Researcher: The target is the regulator of nucleoside diphosphate kinase from Sunxiuqinia elliptica: MLISTIDFDKITQQLRTIEQTYYTKFEFINMLREKLGKAQKVPPQEIPSDVVTMNSVVQLKQVNTTTVLNMKLVYPEWENIREHKLSIFSALGIAVFLSRIGDEVTYSTWKKDNQIKILDIPFQPEANGHFTVKTA

The starting nanobody, numbered sequentially: EVQLVESGGGVVQPGGSLRLSCAASGSADFVLMMAWYRQAPGKQRELVALILDPDTTRSADSVKGRFTISRVNAKDTVYLQMNSLRPEDTALYYCYMYAADGGKYVDYWGQGTLVTVSS

Predicted complex (target, then binder):
Amino acid sequence: MLISTIDFDKITQQLRTIEQTYYTKFEFINMLREKLGKAQKVPPQEIPSDVVTMNSVVQLKQVNTTTVLNMKLVYPEWENIREHKLSIFSALGIAVFLSRIGDEVTYSTWKKDNQIKILDIPFQPEANGHFTVKTA
Amino acid sequence: EVQLVESGGGVVQPGGSLRLSCAASGSADFVLMMAWYRQAPGKQRELVALILDPDTTRSADSVKGRFTISRVNAKDTVYLQMNSLRPEDTALYYCYMYAADGGKYVDYWGQGTLVTVSS
Repeated sequence: MLISTIDFDKITQQLRTIEQTYYTKFEFINMLREKLGKAQKVPPQEIPSDVVTMNSVVQLKQVNTTTVLNMKLVYPEWENIREHKLSIFSALGIAVFLSRIGDEVTYSTWKKDNQIKILDIPFQPEANGHFTVKTA
Repeated sequence: EVQLVESGGGVVQPGGSLRLSCAASGSADFVLMMAWYRQAPGKQRELVALILDPDTTRSADSVKGRFTISRVNAKDTVYLQMNSLRPEDTALYYCYMYAADGGKYVDYWGQGTLVTVSS
């Protein structure tokens, strides 16, 4: 599992703010910390084009349905679900982050656990020469 | 397809509290979020709070620290706990769900429940 140094640094910075103000959310934060700890840090130029990175647009399919979604994975200040901008600090955001095309991931909602497949990444910043933190 | 039914609105004095409930019935393929919106007379409908999953909620700056969105496990019910109510919180409050269903993104709205904060 590979993470760009830019994404690692930015997410790590924001986690410190969340830890100071967001104590009751330990379970999903721990899942994100586990991903960050296991991931190999590389320059953004070395990220494969099939990896979900920050500011990527991802195409998701709910397994056992015909439902397909396009969502942009964003930092919290740019979250807007009705514009399909999903914060990294969410169960779905953490589940898809650093996943690769073809991966199946599980995440929980208030109704049931959902299983999601990463079908494609229509836009990845790194694959398009965007090697700095950008806002949507 | 989904139906949303709000309850819990009423008249309350400034500084008071109310708890709104939203019961969701039916199903959708993929629920992206549930939320509470409000609309005061002469104003646009505005987001009050949203919930994406058990660990992820957001509140508008105007209600932050006073209103909390939550859900009860084992029920398809979302709540809005409103504390320290102010006259400017007077509005019709709508439950909202954004979902992907049948290959489309769909908005589901309740009919609204009225909250009046008056001295």

Modeller: All structures and outcomes here come from computation, not from experiment.

Researcher: What does V31->Y + R58->S do to the binder?

Modeller: It underperforms the starting design in silico. In CDR1, tyrosine keeps valine's contact with target W110 and adds a hydrogen bond to K111. In CDR2, serine gives up arginine's salt bridge to target E79 and hydrogen bond to Y22. Either mutation could be responsible, and neither is kept.

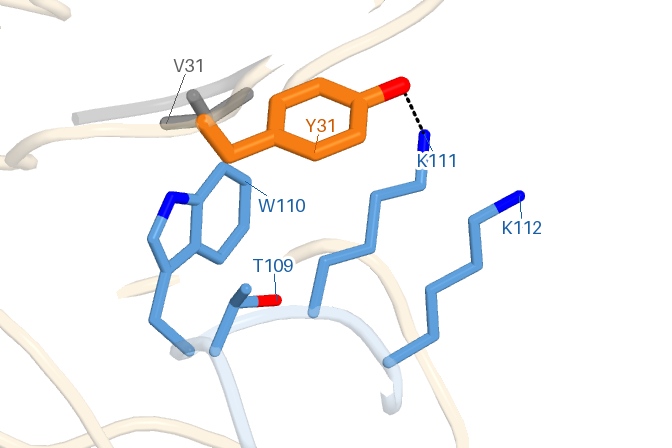
V31->Y beside target W110 and K111, with the old side chain gray, the new one orange and target residues blue. Each close-up shows one of several predicted models, with close polar atoms joined by dashes; the text counts only contacts that most of the models share.

Researcher: And T56->S + T57->P in CDR2?

Modeller: Predicted binding is about unchanged, so the start remains the incumbent. Serine rests against target S90 as threonine does, and proline reaches target F26 without evident benefit.

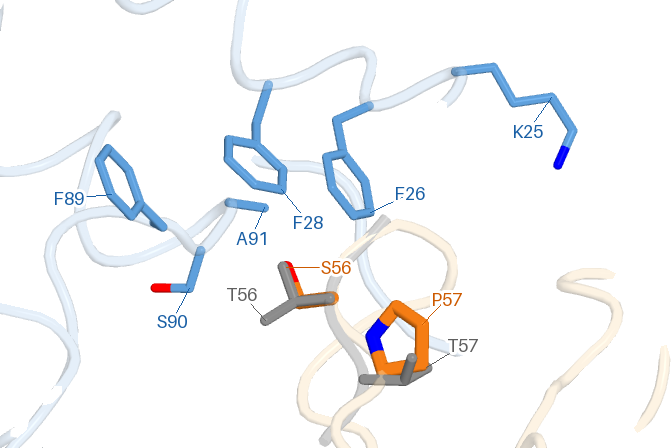
T56->S + T57->P near target F26 and S90.

Researcher: How about Y96->W + Y98->L in CDR3?

Modeller: That variant is far less likely to bind, by the model. The original Y96 hydrogen-bonds to target R82, while Y98 lies against target I81, R82 and H84. The variant cannot be placed reliably, so its contacts are unknown.

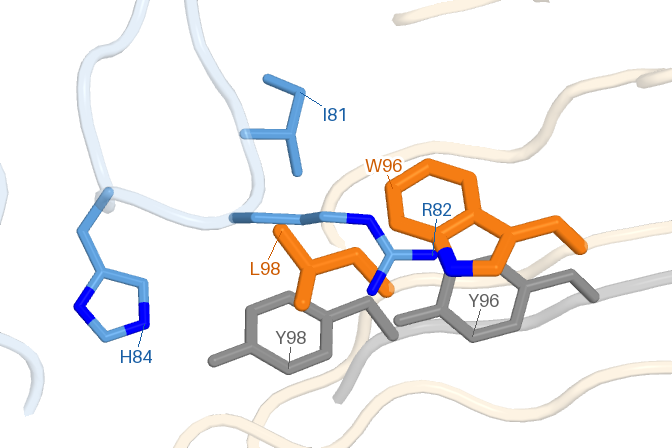
Y96->W + Y98->L with target I81, R82 and H84.

Researcher: What about L52->Y + Y98->M?

Modeller: It is expected to reduce affinity sharply. Both original residues touch target I81, and again no trustworthy pose emerges. Losing the ring at binder position 98 is a shared suspect, though neither variant isolates it.

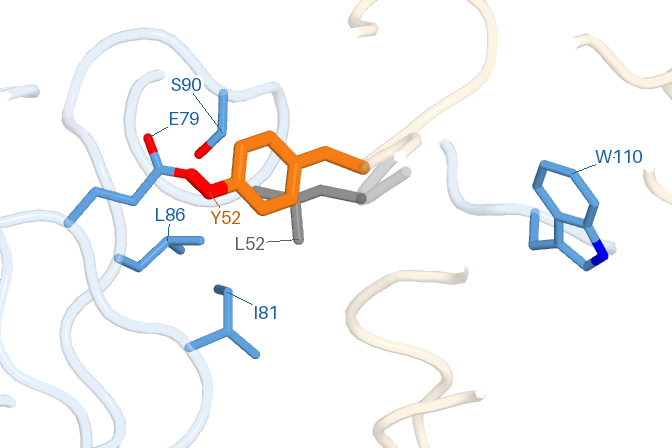
L52->Y near target E79, I81 and L86.

Researcher: And P54->E + D107->E?

Modeller: This pair outperforms the start in silico and becomes the incumbent. In CDR2, proline only grazes target K25, whereas glutamate lies against target T109 and W110 and hydrogen-bonds to the W110 backbone. In CDR3, E107 preserves the salt bridge to target R82. The new contacts suggest a role for position 54 without proving it.

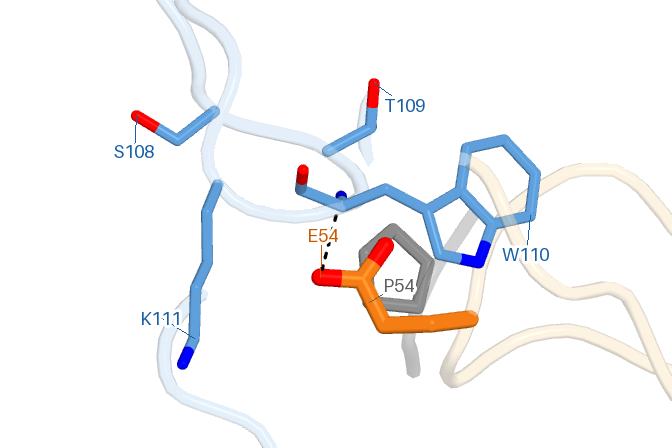
P54->E beside target T109 and W110.

Researcher: What comes of adding D55->M + Y98->F + G103->H?

Modeller: They are expected to enhance affinity, and all three carry forward. In CDR2, methionine extends aspartate's contacts with target F26 and F28 to I29, F89, S90 and I94, a largely hydrophobic patch that plausibly suits it better than a charge. In CDR3, F98 keeps its packing but drops the hydrogen bond to target H84, while H103 and the G102 backbone newly engage target V68. The credit cannot be divided.

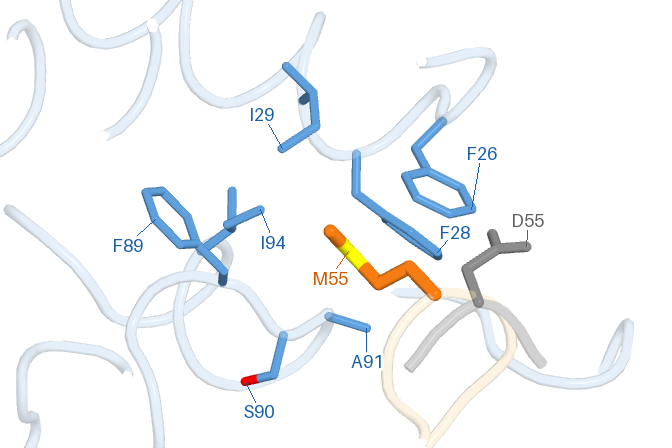
D55->M among target F26, F28, I29 and F89.

Researcher: How does F30->I + M55->S + F98->Y compare?

Modeller: It underperforms the incumbent by a wide margin in silico. In CDR1, isoleucine loses phenylalanine's reach to target L92, Y107 and I116, and S55 leaves most of the hydrophobic patch. Restoring the hydrogen bond to target H84 apparently cannot offset the lost nonpolar packing.

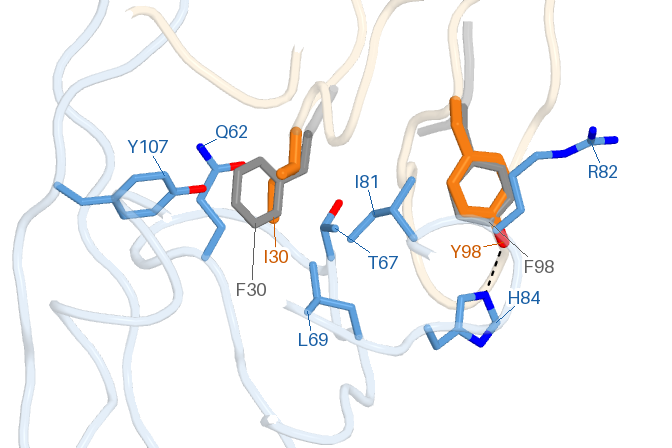
F30->I and F98->Y with target L69, H84 and Y107.

Researcher: And F30->M + D53->E + E107->Y?

Modeller: Binding becomes much less likely, by the model. M30 lacks the ring's contacts with target Q62 and L92, and the new tyrosine forfeits the salt bridge to target R82. In CDR2, E53 adds a hydrogen bond to the target L92 backbone, but binder M55 loses packing. Any of these losses may matter.

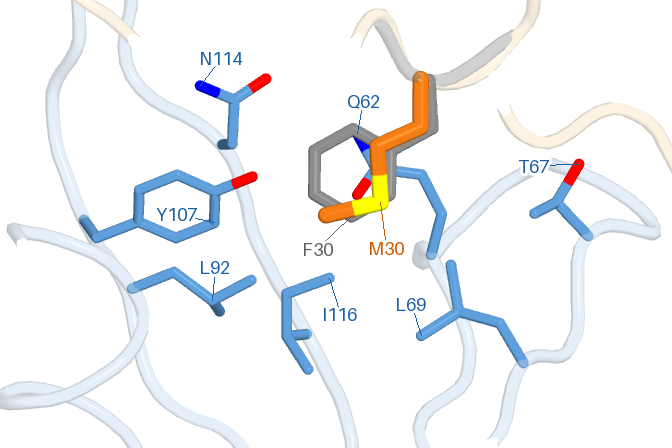
F30->M near target L69, L92, Y107 and I116.

Researcher: What happens with L52->Y + D53->A?

Modeller: A large drop in affinity is expected. Y52 trades target I81 for E79, L86 and S90. A53 loses the hydrogen bond to the target A91 backbone and meets T109 and W110 instead. Binder M33 and framework Y37 also let go of target R82, suggesting a disturbance beyond CDR2.

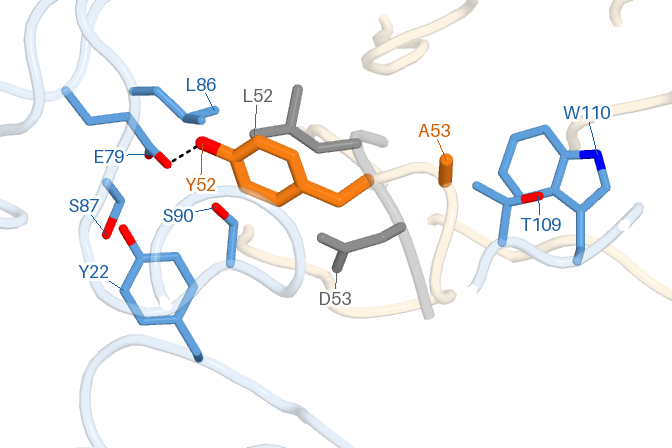
L52->Y + D53->A with target E79, S90 and W110.

Researcher: And L52->V + T56->S?

Modeller: This variant is more likely to bind, by the model, and is the new incumbent. The smaller valine still touches target I81, serine loses threonine's hydrogen bond to the target F89 backbone, and binder L32 gains contact with target L69. These contacts do not clearly explain the gain.

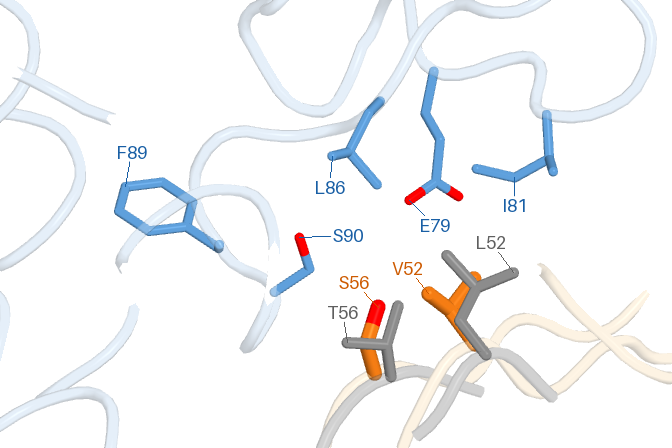
L52->V + T56->S near target I81, F89 and S90.

Researcher: What about R58->N + Y105->T?

Modeller: In silico, it underperforms. In CDR3, Y105 spans target L69, M71 and H84 and hydrogen-bonds to the N70 backbone, whereas the short threonine merely brushes H84. The salt bridge to target E79 also disappears.

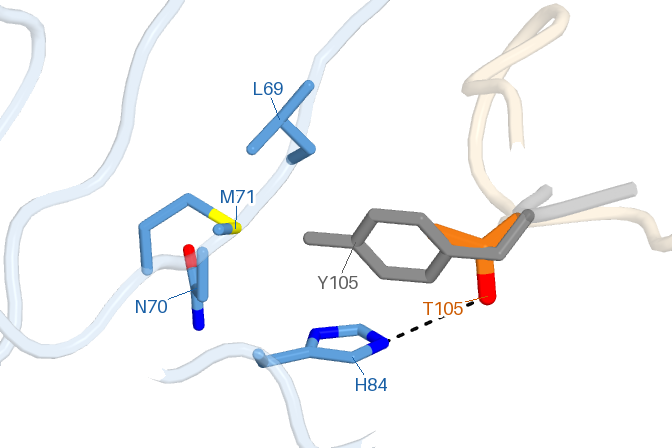
Y105->T beside target L69, N70, M71 and H84.

Researcher: And R58->N + Y105->N?

Modeller: That is expected to reduce affinity greatly. N105 hydrogen-bonds to target H84 but replaces none of the ring's packing, and N58 again has no stable partner. This variant and the previous one differ only at 105, so asparagine appears to suit that site less than threonine does.

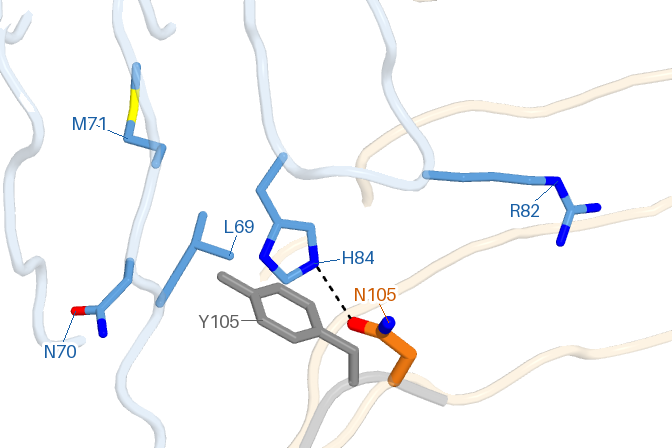
Y105->N beside target L69, M71 and H84.

Researcher: How does A28->D + S56->Y fare?

Modeller: The model makes it less likely to bind. Tyrosine settles against target E79, S87 and S90, where serine makes little contact. Position 28 in CDR1 stays unengaged, yet its neighbor D29 loses its hydrogen bonds to target Q62 and T67, which may outweigh the added packing.

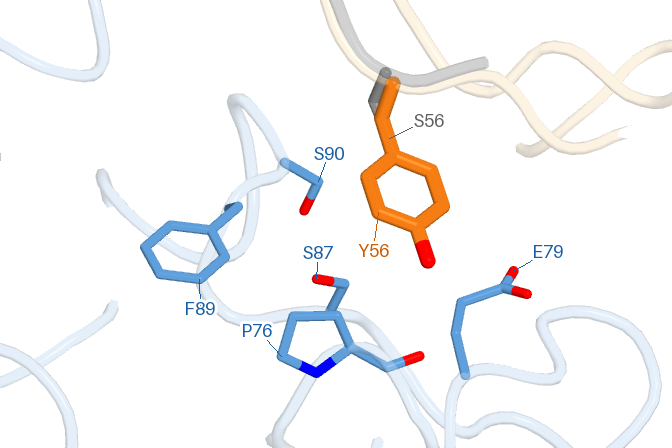
S56->Y near target E79, S87 and S90.

Researcher: What does F98->Y + G102->R do?

Modeller: It underperforms the incumbent in silico. Y98 regains the hydrogen bond to target H84, but R102 loses glycine's backbone pairing with target V68, retaining only the bond to T67. Glycine may allow a CDR3 shape that arginine resists.

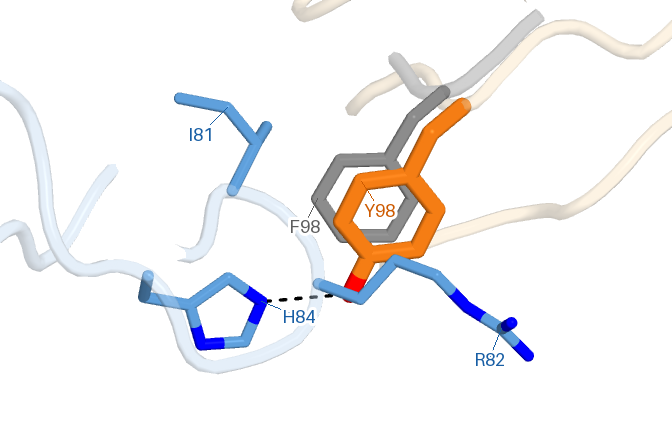
F98->Y with target I81, R82 and H84.

Researcher: And A28->R + Y96->R?

Modeller: Predicted affinity falls steeply. Position 28 still makes no lasting contact. R96 replaces tyrosine's hydrogen bond to target R82 with a nearby positive charge, and binder Y37 loses its bond to R82 too. Repulsion is a likely contributor.

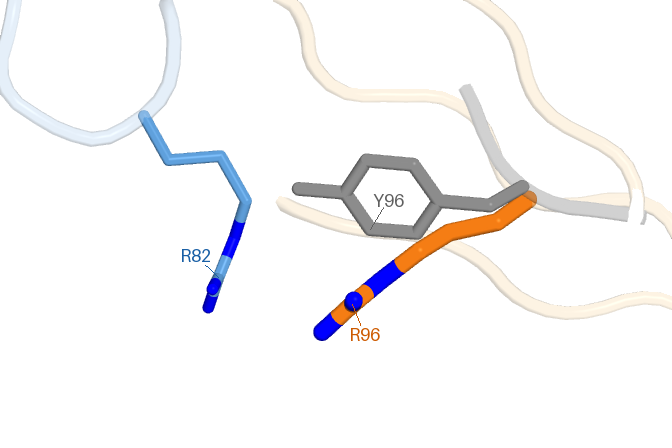
Y96->R beside target R82.

Researcher: How about V52->H + M55->F?

Modeller: The pair is expected to reduce affinity. Histidine keeps target I81 and adds a hydrogen bond to E79. Phenylalanine keeps target F28 and gains K25, but loses Y23 and F26, which methionine touches in the incumbent. A flexible chain may fit there better than a rigid ring.

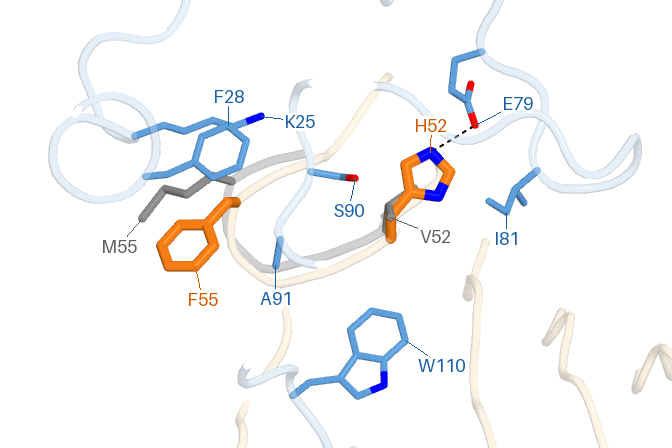
V52->H + M55->F with target K25, F28, E79 and I81.

Researcher: And R58->H + D101->S?

Modeller: It ties in silico, and the incumbent stays. Position 101 in CDR3 only skims target T67 either way. Histidine loses the salt bridge to target E79, so that bridge looks dispensable and may not explain the earlier setbacks involving position 58.

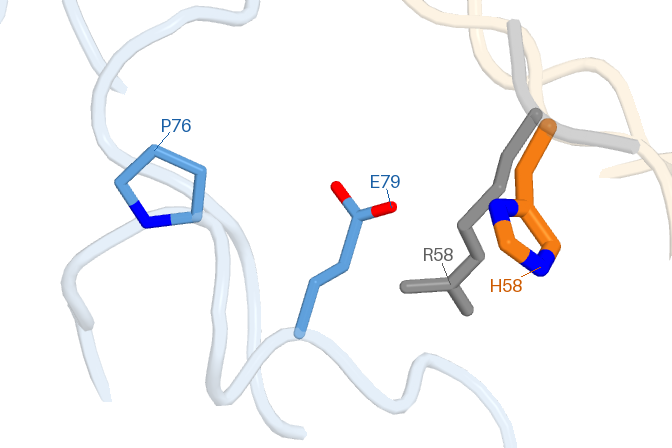
R58->H near target P76 and E79.

Researcher: What about L32->Y + G102->V?

Modeller: By the model, it is much less likely to bind. In CDR1, tyrosine swaps leucine's contacts with target L69 and M71 for H84, L86 and a hydrogen bond to the N70 backbone. Valine loses glycine's backbone bonds to target T67 and V68. Binder F30 and Y105 also shed contacts, suggesting that the added bulk displaces neighbors.

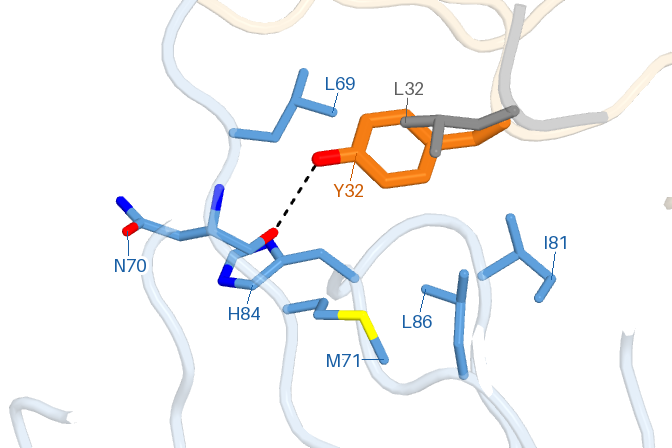
L32->Y among target L69, M71, H84 and L86.

Researcher: Which design is best overall?

Modeller: The incumbent, carrying L52->V + P54->E + D55->M + T56->S + Y98->F + G103->H + D107->E, far outperforms the start in silico and has a confidently predicted interface: EVQLVESGGGVVQPGGSLRLSCAASGSADFVLMMAWYRQAPGKQRELVALIVDEMSTRSADSVKGRFTISRVNAKDTVYLQMNSLRPEDTALYYCYMFAADGHKYVEYWGQGTLVTVSS

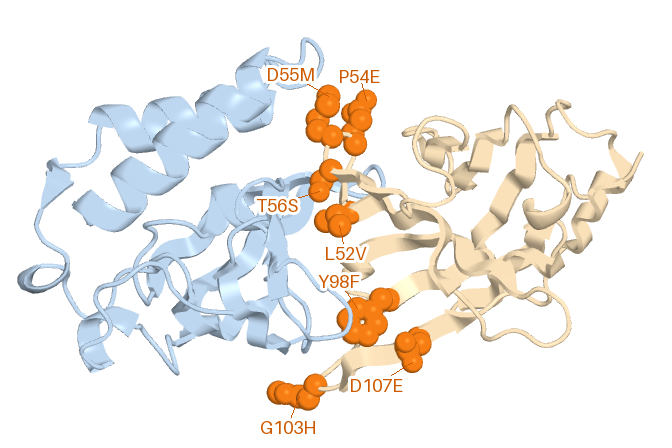
The final complex, with the target pale blue, the binder pale orange and mutated side chains as orange spheres.

Researcher: What does this target want from a binder?

Modeller: Since the mutations come in groups, preferences at single positions are inferences. Around target I81, R82 and H84, the predictions favor hydrogen-bonding tyrosines at binder positions 37 and 96, an aromatic ring at 98 and an acid at 107. Along target T67 to M71, they favor packing from binder F30, L32 and Y105, with hydrogen bonds from D29 and the backbone of G102. In CDR2, they favor small residues at 52 and 56, aspartate at 53 and a flexible hydrophobic side chain at 55, facing target F26 and F28.

They disfavor positive charge beside target R82, removing the rings at binder positions 30, 98 or 105, and adding bulk at 32, 52 or 102, even in variants that gain a hydrogen bond.